# Substitutions in a minibinder against a DUF4177 domain-containing protein

A tryptophan on a strand just ahead of a short acidic loop is the most distinctive residue of this site, which otherwise mixes aromatic, aliphatic and basic side chains. The target is a DUF4177 domain-containing protein from an Anaerolineae bacterium, possibly a single domain of it, and the binder is an 82-residue minibinder. All structures were computed and all effects inferred by comparing them; nothing was measured.

Target sequence: MQRWEYRFIMCEFHEHWRPRWVDGEELSKWKDGPSMFEFSNQLGEKGWELISMHLVKNRYRMVFKRPKAA

Starting binder: SSAVEQLARMVNTMFAGGAPDIGVDPRVTELTDTEIVFRVEVYDADDPDDEDNREYNRVRFTRDPDDPVWQIASIQAIDPDQ

The predicted pose of the binder on its target:
């Protein structure tokens, strides 16, 4: 039986779109962090798949999933 | 805590992300042994009476009957009347 784990990313614009919250927790110094696209690719290298993304007002909401090891 | 409470917290994180200006009001609309469905209103917490800025979403969770682990089946934007 395949189990999934999830990751919730919310991005805000500062010079580029950047992750500001990961799983409900604000990243320290998020304004100096990677772009949304760089961060998403880093997650992809760790096996995360983007399953939902939409822009509402000034924020992108993103949901990723990954197979959970048994 | 119950599965409903745990999934409601996940729904809150999904839409609010930790941002203090985003309000999230999840309401259970279907509840069976294998399916939990939320109708989710997302609003401006600094102006909660502004109906023009409300988002409406449906989040469906499912599980197999012999597996206690719930999974996201869908995340769907909906109209206010759905």
């Amino acid at each position: 039986m395949q189990r999934w784990e999830y990751r919730f990313i919310m991005c805000e614009f500062h010079e580029h779109w950047r992750p500001r919250w990961v799983d409900g927790e604000e990243l320290s110094k998020w304004k100096d962090g990677p772009s949304m696209f760089e961060f998403s690719n880093q997650l992809g290298e760790k096996g995360w798949e983007l399953i939902s993304m939409h822009l509402v007002k000034n924020r992108y909401r993103m949901v990723f999933k990954r197979p959970k090891a048994a | 805590s119950s599965a409903v409470e745990q999934l409601a917290r996940m729904v809150n994180t999904m839409f609010a992300g930790g941002a203090p200006d985003i309000g999230v009001d999840p309401r259970v609309t279907e509840l069976t042994d294998t399916e939990i469905v939320f109708r989710v209103e997302v609003y401006d917490a600094d102006d909660p009476d502004d109906e023009d800025n409300r988002e409406y979403n449906r989040v469906r969770f499912t599980r197999d009957p012999d597996d206690p682990v719930w999974q996201i089946a869908s995340i769907q934007a909906i109209d206010p009347d759905q």

Every substitution was made in the binder, on the best design so far, here called the incumbent.

## Design 1: N53D

Binder Asn53, in a loop, lay against target Lys57. With aspartate there, predicted binding was essentially unchanged, and the starting design remained the incumbent. Asp53 formed a salt bridge and a backbone hydrogen bond with that lysine, but binder Glu55 lost its salt bridge to target Arg61, possibly cancelling the gain.

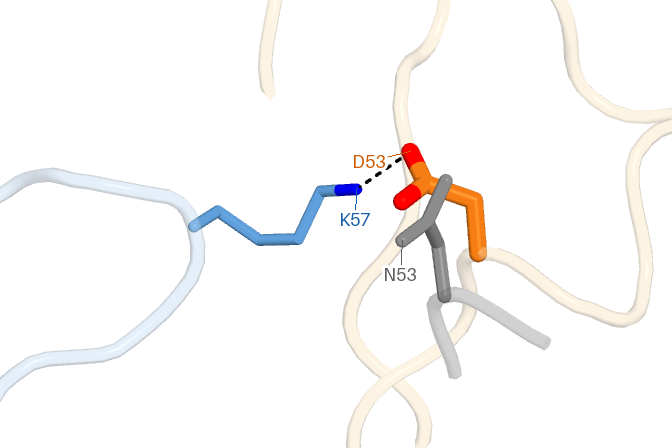
N53D beside target Lys57, with the old side chain in gray, the new one in orange and target residues in blue. In every panel, a dashed line is a polar contact in that particular model; the description keeps to bonds found in a majority of the models.

## Design 2: G18A

The backbone of binder Gly18, in the loop after the first helix, hydrogen-bonded to target Trp21. Alanine was predicted to impair binding severely and was dropped. The backbone now bonded to target Gly24 instead, and binder Ile22 came away from target Met10 and Arg59. The loop may need a conformation that only glycine adopts easily.

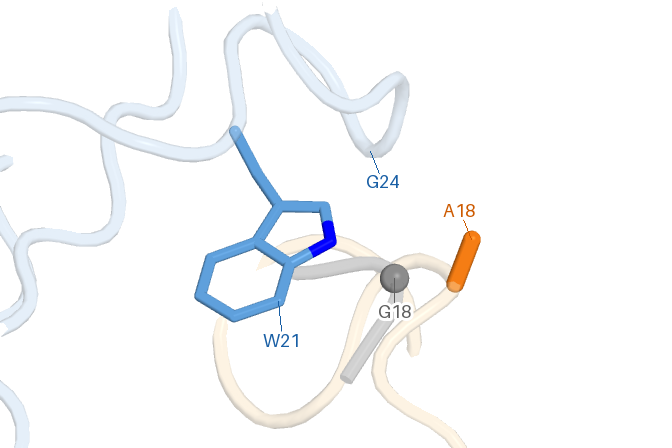
G18A with target Trp21 and Gly24.

## Design 3: M10L and D21E

Binder Met10, in the first helix, rested on target Phe8, and loop residue Asp21 paired with target Arg59. The double variant was predicted to bind worse and was discarded. Both interactions survived, but others lapsed, including that of binder Ile75 with target Val63. The altered side-chain shapes may have shifted the fit, though neither substitution was isolated.

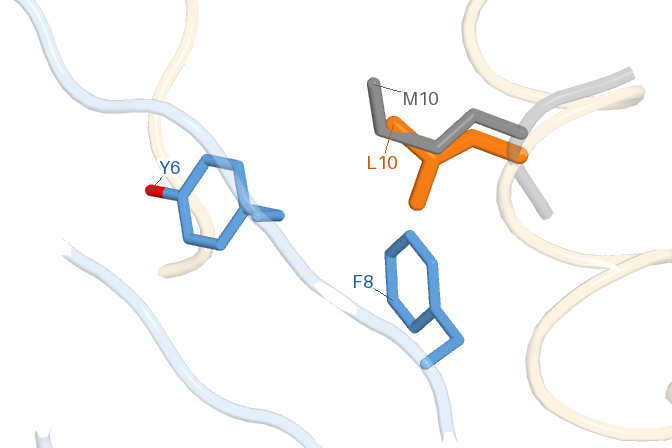
M10L with target Tyr6 and Phe8.

## Design 4: V69E

Binder Val69, in the loop before the fourth strand, touched target Arg3. Glutamate was predicted to improve binding, and this design became the incumbent. Glu69 kept the contact and added a salt bridge to the arginine. The gain probably came from giving the basic side chain a charged partner, which valine could not be.

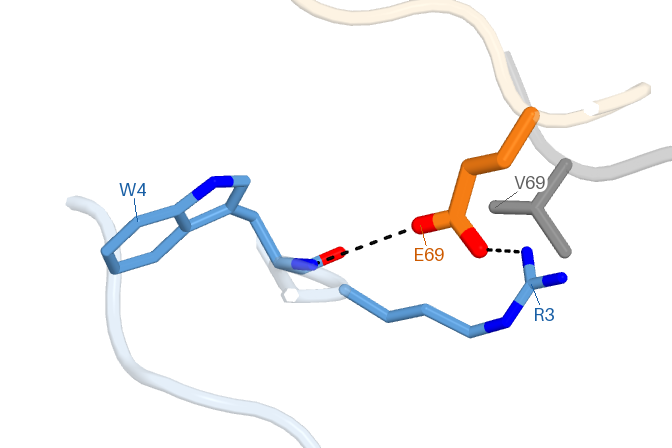
V69E with target Arg3 and Trp4.

## Design 5: D64L

Binder loop residue Asp64 had no consistent contact with the target. Leucine left predicted binding about the same and was not retained. It reached target Met1, but packing against a chain terminus, which is often mobile, may be worth little.

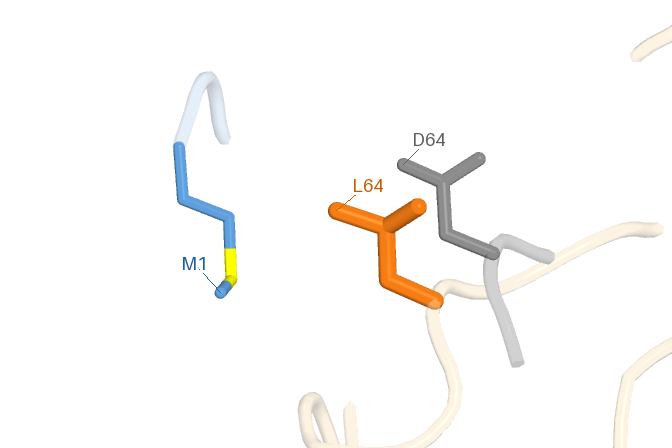
D64L near target Met1.

## Design 6: T13A, A19G and I22V

In the binder, helical Thr13 touched target Phe8 and Asp23, loop residue Ala19 touched target Trp21, and Ile22 of the first strand touched target Met10 and Arg59. Together the substitutions were predicted to weaken binding greatly, and the incumbent stood. No reliable complex emerged. All three shortened a contacting side chain, so the cumulative loss of packing is a plausible cause.

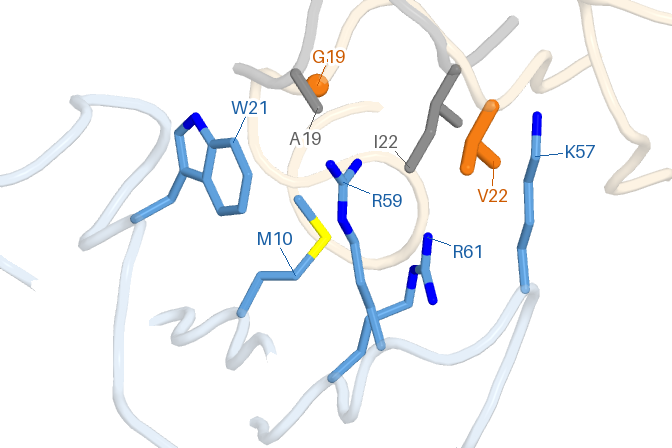
I22V and A19G with target Met10, Trp21, Lys57, Arg59 and Arg61.

## Design 7: A19D and N53D

Binder Ala19 lay on target Trp21, while the backbone of binder Asn53 now hydrogen-bonded to target Lys57. This pair was predicted to strengthen binding, and both substitutions were carried forward. Asp19 packed against target Met10 and Trp21 and took over the salt bridge to target Arg59 from binder Asp21, despite sitting near the like-charged target Glu12. Asp53 again paired with target Lys57. Since N53D alone had been neutral, A19D is the likelier contributor, although that earlier test used a different background.

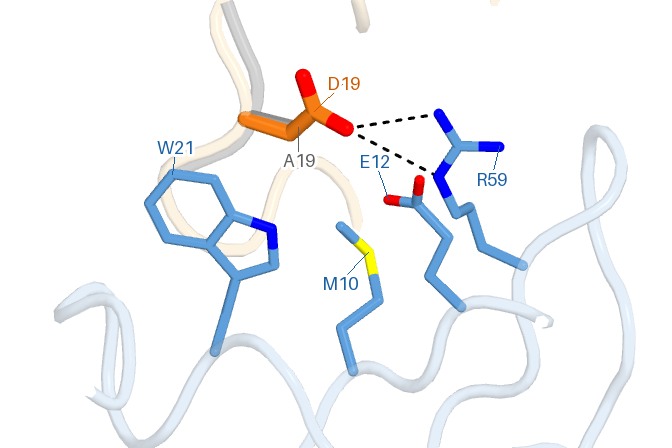
A19D among target Met10, Glu12, Trp21 and Arg59.

## Design 8: E30K

Binder Glu30, on the first strand, made no lasting contact with the target. Predicted binding was unchanged by the charge reversal, which was not kept. Lys30 was likewise out of contact, so the position probably has little say in recognition.

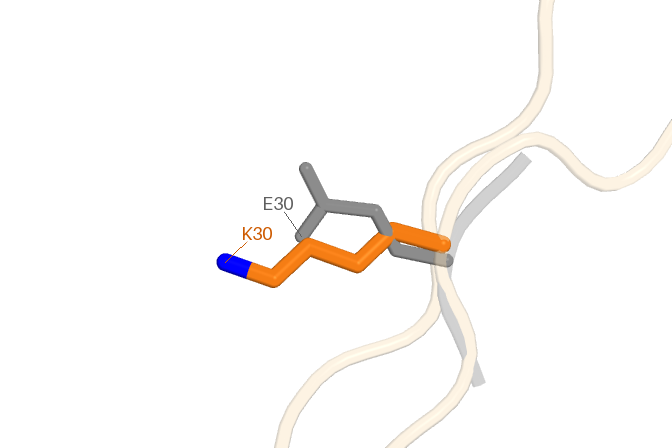
E30K, with no target residue close enough to be drawn.

## Design 9: D19Q, E55H and E69S

Binder Asp19 and Glu69 formed salt bridges with target Arg59 and Arg3, respectively. Binder Glu55, on the third strand, lay against target Val56 and Lys57 and hydrogen-bonded to the lysine's backbone. Predicted binding was sharply reduced, and all three substitutions were dropped. The binder could not be placed with confidence, perhaps because so much negative charge had been removed opposite basic target residues.

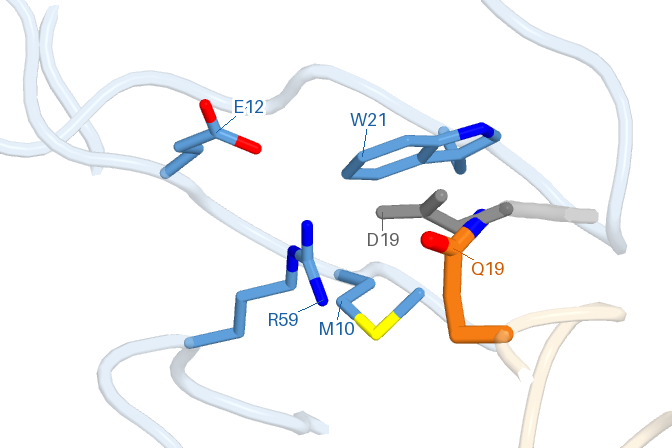
D19Q with target Met10, Glu12, Trp21 and Arg59.

## Design 10: D19E and E69K

Binder Asp19 sat by target Met10, Trp21 and Arg59, and binder Glu69 was paired with target Arg3. The variant was predicted to bind far worse and was set aside. With no dependable pose, the cause can only be inferred: Lys69 would repel the arginine, and the longer Glu19 might fit poorly near target Glu12.

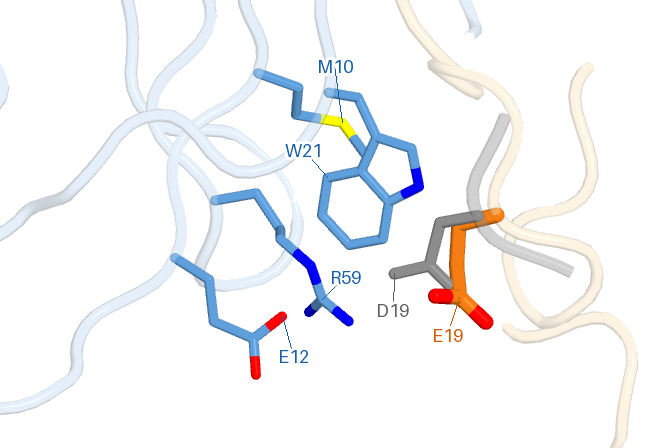
D19E with target Met10, Glu12, Trp21 and Arg59.

## Design 11: A16G, D67E and D79G

Binder Ala16, at the end of the first helix, only grazed target Met10. Of the two binder loop residues, Asp67 touched target Met1 and formed a salt bridge with target Arg3, whereas Asp79 had no regular partner. Predicted binding was improved, making this triple variant the incumbent.

Gly16 and Gly79 added no contacts, and Glu67 stayed on target Met1 but lost the salt bridge. Binder Gly17 gained a main-chain hydrogen bond with target Gly24. A more flexible helix end might favor that bond, but it had also appeared in design 8 without benefit, so the contacts do not fully explain the result.

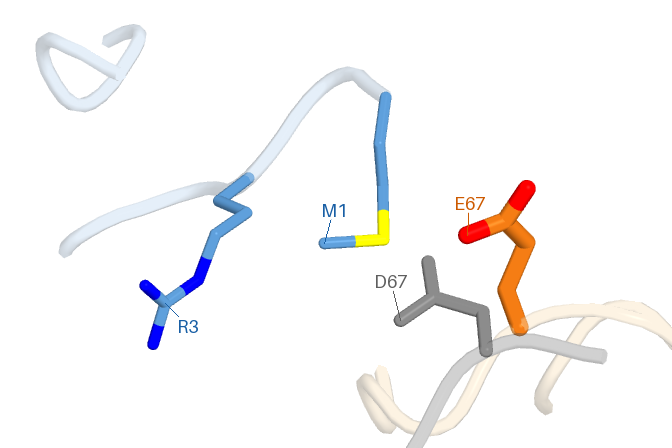
D67E with target Met1 and Arg3.

## Design 12: F15K, I72R and I75V

Binder Phe15, in the first helix, packed against target Arg61 and hydrogen-bonded to it through the backbone. On the binder's fourth strand, Ile72 covered target Tyr6 and Phe8, with a backbone hydrogen bond to the tyrosine, and Ile75 touched target His54. These substitutions were predicted to impair binding heavily and were rejected. No trustworthy pose was found. Positive charges beside an arginine and on an aromatic patch may both have been costly.

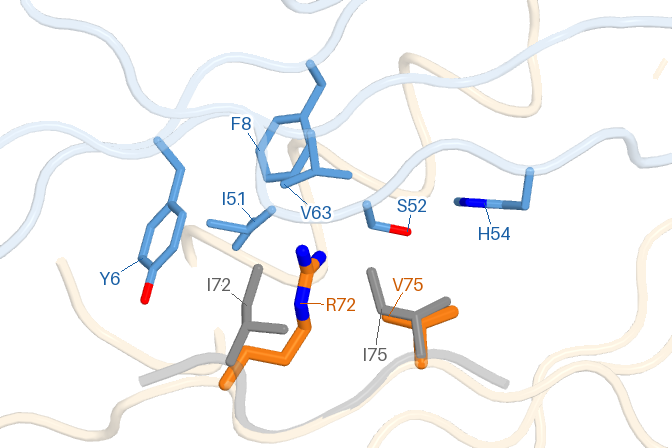
I72R and I75V, laid onto the earlier design's pose, with target Tyr6, Phe8, Ile51, Ser52, His54 and Val63.

## Design 13: D19G and P68F

Binder Asp19 engaged target Met10, Trp21 and Arg59, and binder loop residue Pro68 touched target Met1. Predicted binding was reduced, so the incumbent was kept. Gly19 merely brushed the tryptophan, binder Pro20 left it, and Phe68 found no stable contact. Binder Asp21 resumed its salt bridge to target Arg59, which suggests that lost packing mattered, at either substituted position or both.

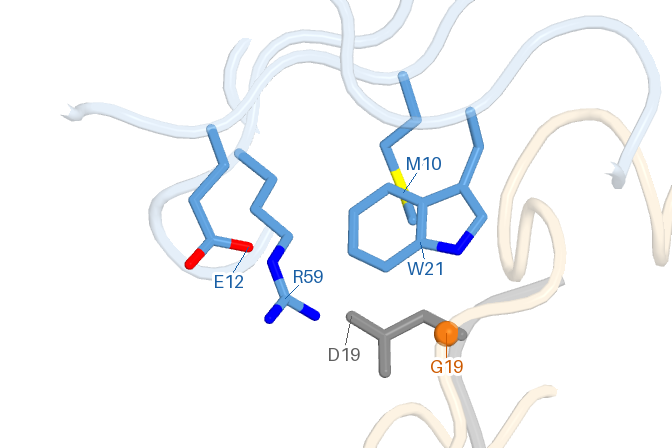
D19G with target Met10, Glu12, Trp21 and Arg59.

## Design 14: G17R and Y43K

Binder loop residue Gly17 shared a main-chain hydrogen bond with target Gly24, and Tyr43, on the second strand, scarcely reached target Lys57. The pair was predicted to weaken binding and was not adopted. Arg17 bonded to the backbone of target Asp23 instead, while binder Pro20 and Ile22 lost their packing on target Trp21 and Met10, respectively. The arginine may have displaced the loop, although Lys43, still marginal in its contact, also brought like charge near target Lys57.

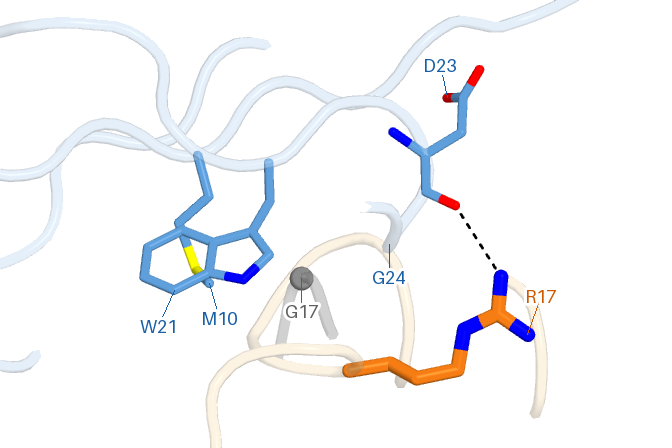
G17R with target Met10, Trp21, Asp23 and Gly24.

## Design 15: G17W, D44S and E55M

Binder Gly17 bonded to target Gly24, second-strand Asp44 just reached target Lys57, and Glu55 contacted target Val56 and Lys57. The design was predicted to bind much worse, leaving the incumbent in place. Its pose was too uncertain to interpret. A bulky ring in the glycine-rich loop and the removal of acids near the target lysine are both possible causes.

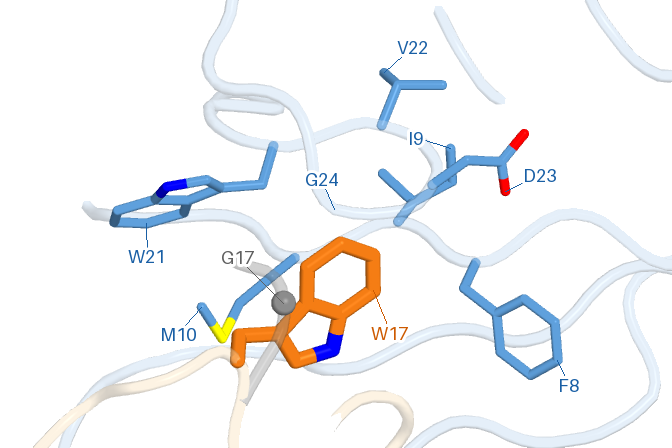
G17W with target Phe8, Met10, Trp21, Asp23 and Gly24 among the surrounding residues.

## Design 16: F15Y, E55Y and E67G

Binder Phe15 lay against target Arg61, Glu55 against target Val56 and Lys57, and Glu67 against target Met1. This combination was predicted to impair binding and was not carried forward. Tyr15 preserved the phenylalanine's contacts. Tyr55 kept its packing but lost the hydrogen bond to the target Lys57 backbone, Gly67 nearly lost touch with target Met1, and binder Ile75 left target His54. These losses could account for the decline.

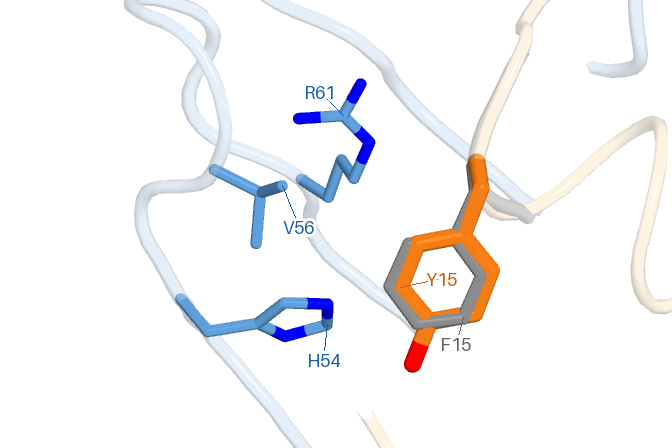
F15Y with target His54, Val56 and Arg61.

## Design 17: T13E

Binder Thr13 packed against target Phe8 and Asp23. With glutamate in its place, the binder was predicted to bind worse, and threonine was retained. Glu13 hydrogen-bonded to the backbone of target Gly24, while binder Gly17 lost its own bond to that residue and binder Ile72 left target Phe8. The new carboxylate also lay close to target Asp23, making repulsion a likely contributor.

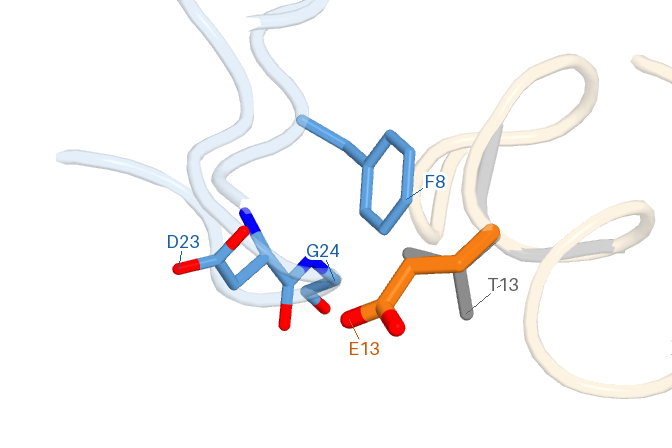
T13E with target Phe8, Asp23 and Gly24.

## Design 18: M14P, D53R and E69L

Binder Met14, in the first helix, rested on target Phe8, while binder Asp53 and Glu69 paired with target Lys57 and Arg3, respectively. Predicted binding was greatly reduced, and the incumbent held. No credible binding mode was obtained. Proline could distort the helix, Arg53 would face a like charge, and Leu69 cannot form a salt bridge, but their shares could not be separated.

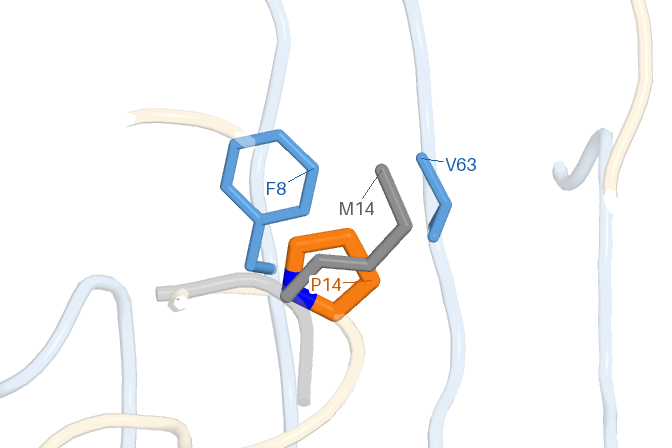
M14P, laid onto the earlier design's pose, with target Phe8 and Val63.

## Design 19: F15D, I22L and E69K

Binder Phe15 packed on target Arg61, Ile22 on target Met10 and Arg59, and Glu69 paired with target Arg3. The three substitutions were predicted to weaken binding drastically and were discarded. The modelled arrangement was unreliable. As in design 10, Lys69 may have repelled the target arginine, here compounded by loss of the aromatic ring and a change in side-chain branching.

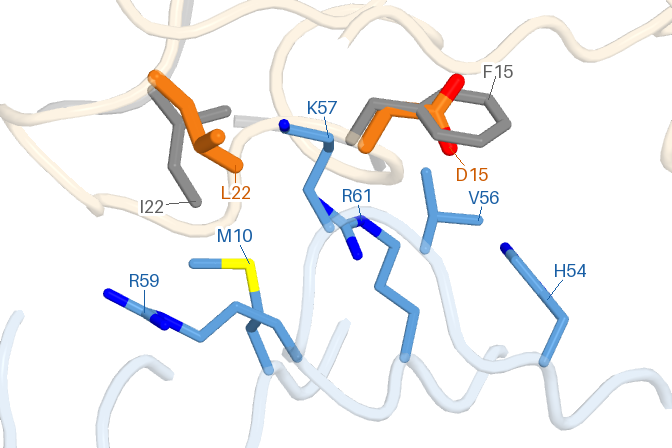
I22L and F15D, laid onto the earlier design's pose, with target Met10, His54, Val56, Lys57, Arg59 and Arg61.

## The final design and what the target favors

Design 11 was the best overall. It carried A16G, A19D, N53D, D67E, V69E and D79G, had a confidently modelled interface, and was predicted to bind far better than the starting design.

Final binder: SSAVEQLARMVNTMFGGGDPDIGVDPRVTELTDTEIVFRVEVYDADDPDDEDDREYNRVRFTRDPDEPEWQIASIQAIGPDQ

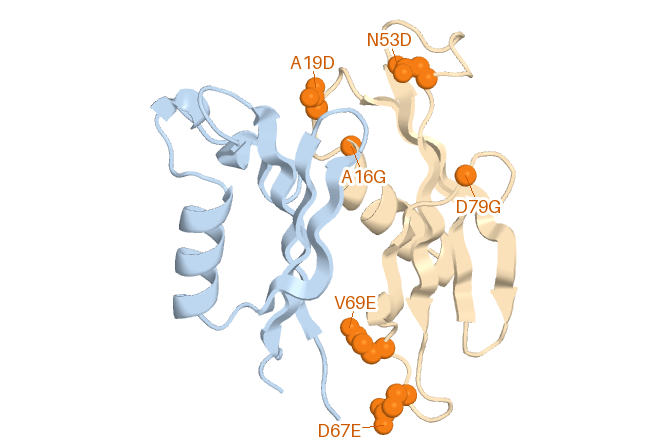
The final complex, with the target in pale blue, the binder in pale orange and side chains that differ from the start as orange spheres.

The predictions favored a nonpolar center flanked by acids. Binder Met10, Thr13, Met14 and Ile72 covered target Phe8, with Ile72 also meeting target Tyr6. Binder Ile22 packed on target Met10 and Arg59, and aromatic Phe15 on target Arg61. Most of these positions were changed only in combination, so their individual requirements remain uncertain.

Among the acids, the clearest preference was for binder Glu69 opposite target Arg3. Binder Asp19, which combined packing on target Trp21 with a salt bridge to target Arg59, was also favored, though never tested alone. Binder Asp53 and Glu55 complemented target Lys57, but the salt bridge from Asp53 gave no predicted gain by itself. In the binder loop beside target Trp21 and Gly24, the predictions favored glycine at position 18 and, less certainly, at 17.

The predictions argued against a side chain at binder position 18 and an acid at position 13, next to target Asp23. On the evidence of combined substitutions, they also disfavored positive charges facing the target's basic residues, charges in place of the nonpolar contacts, and trimming several packing side chains at once.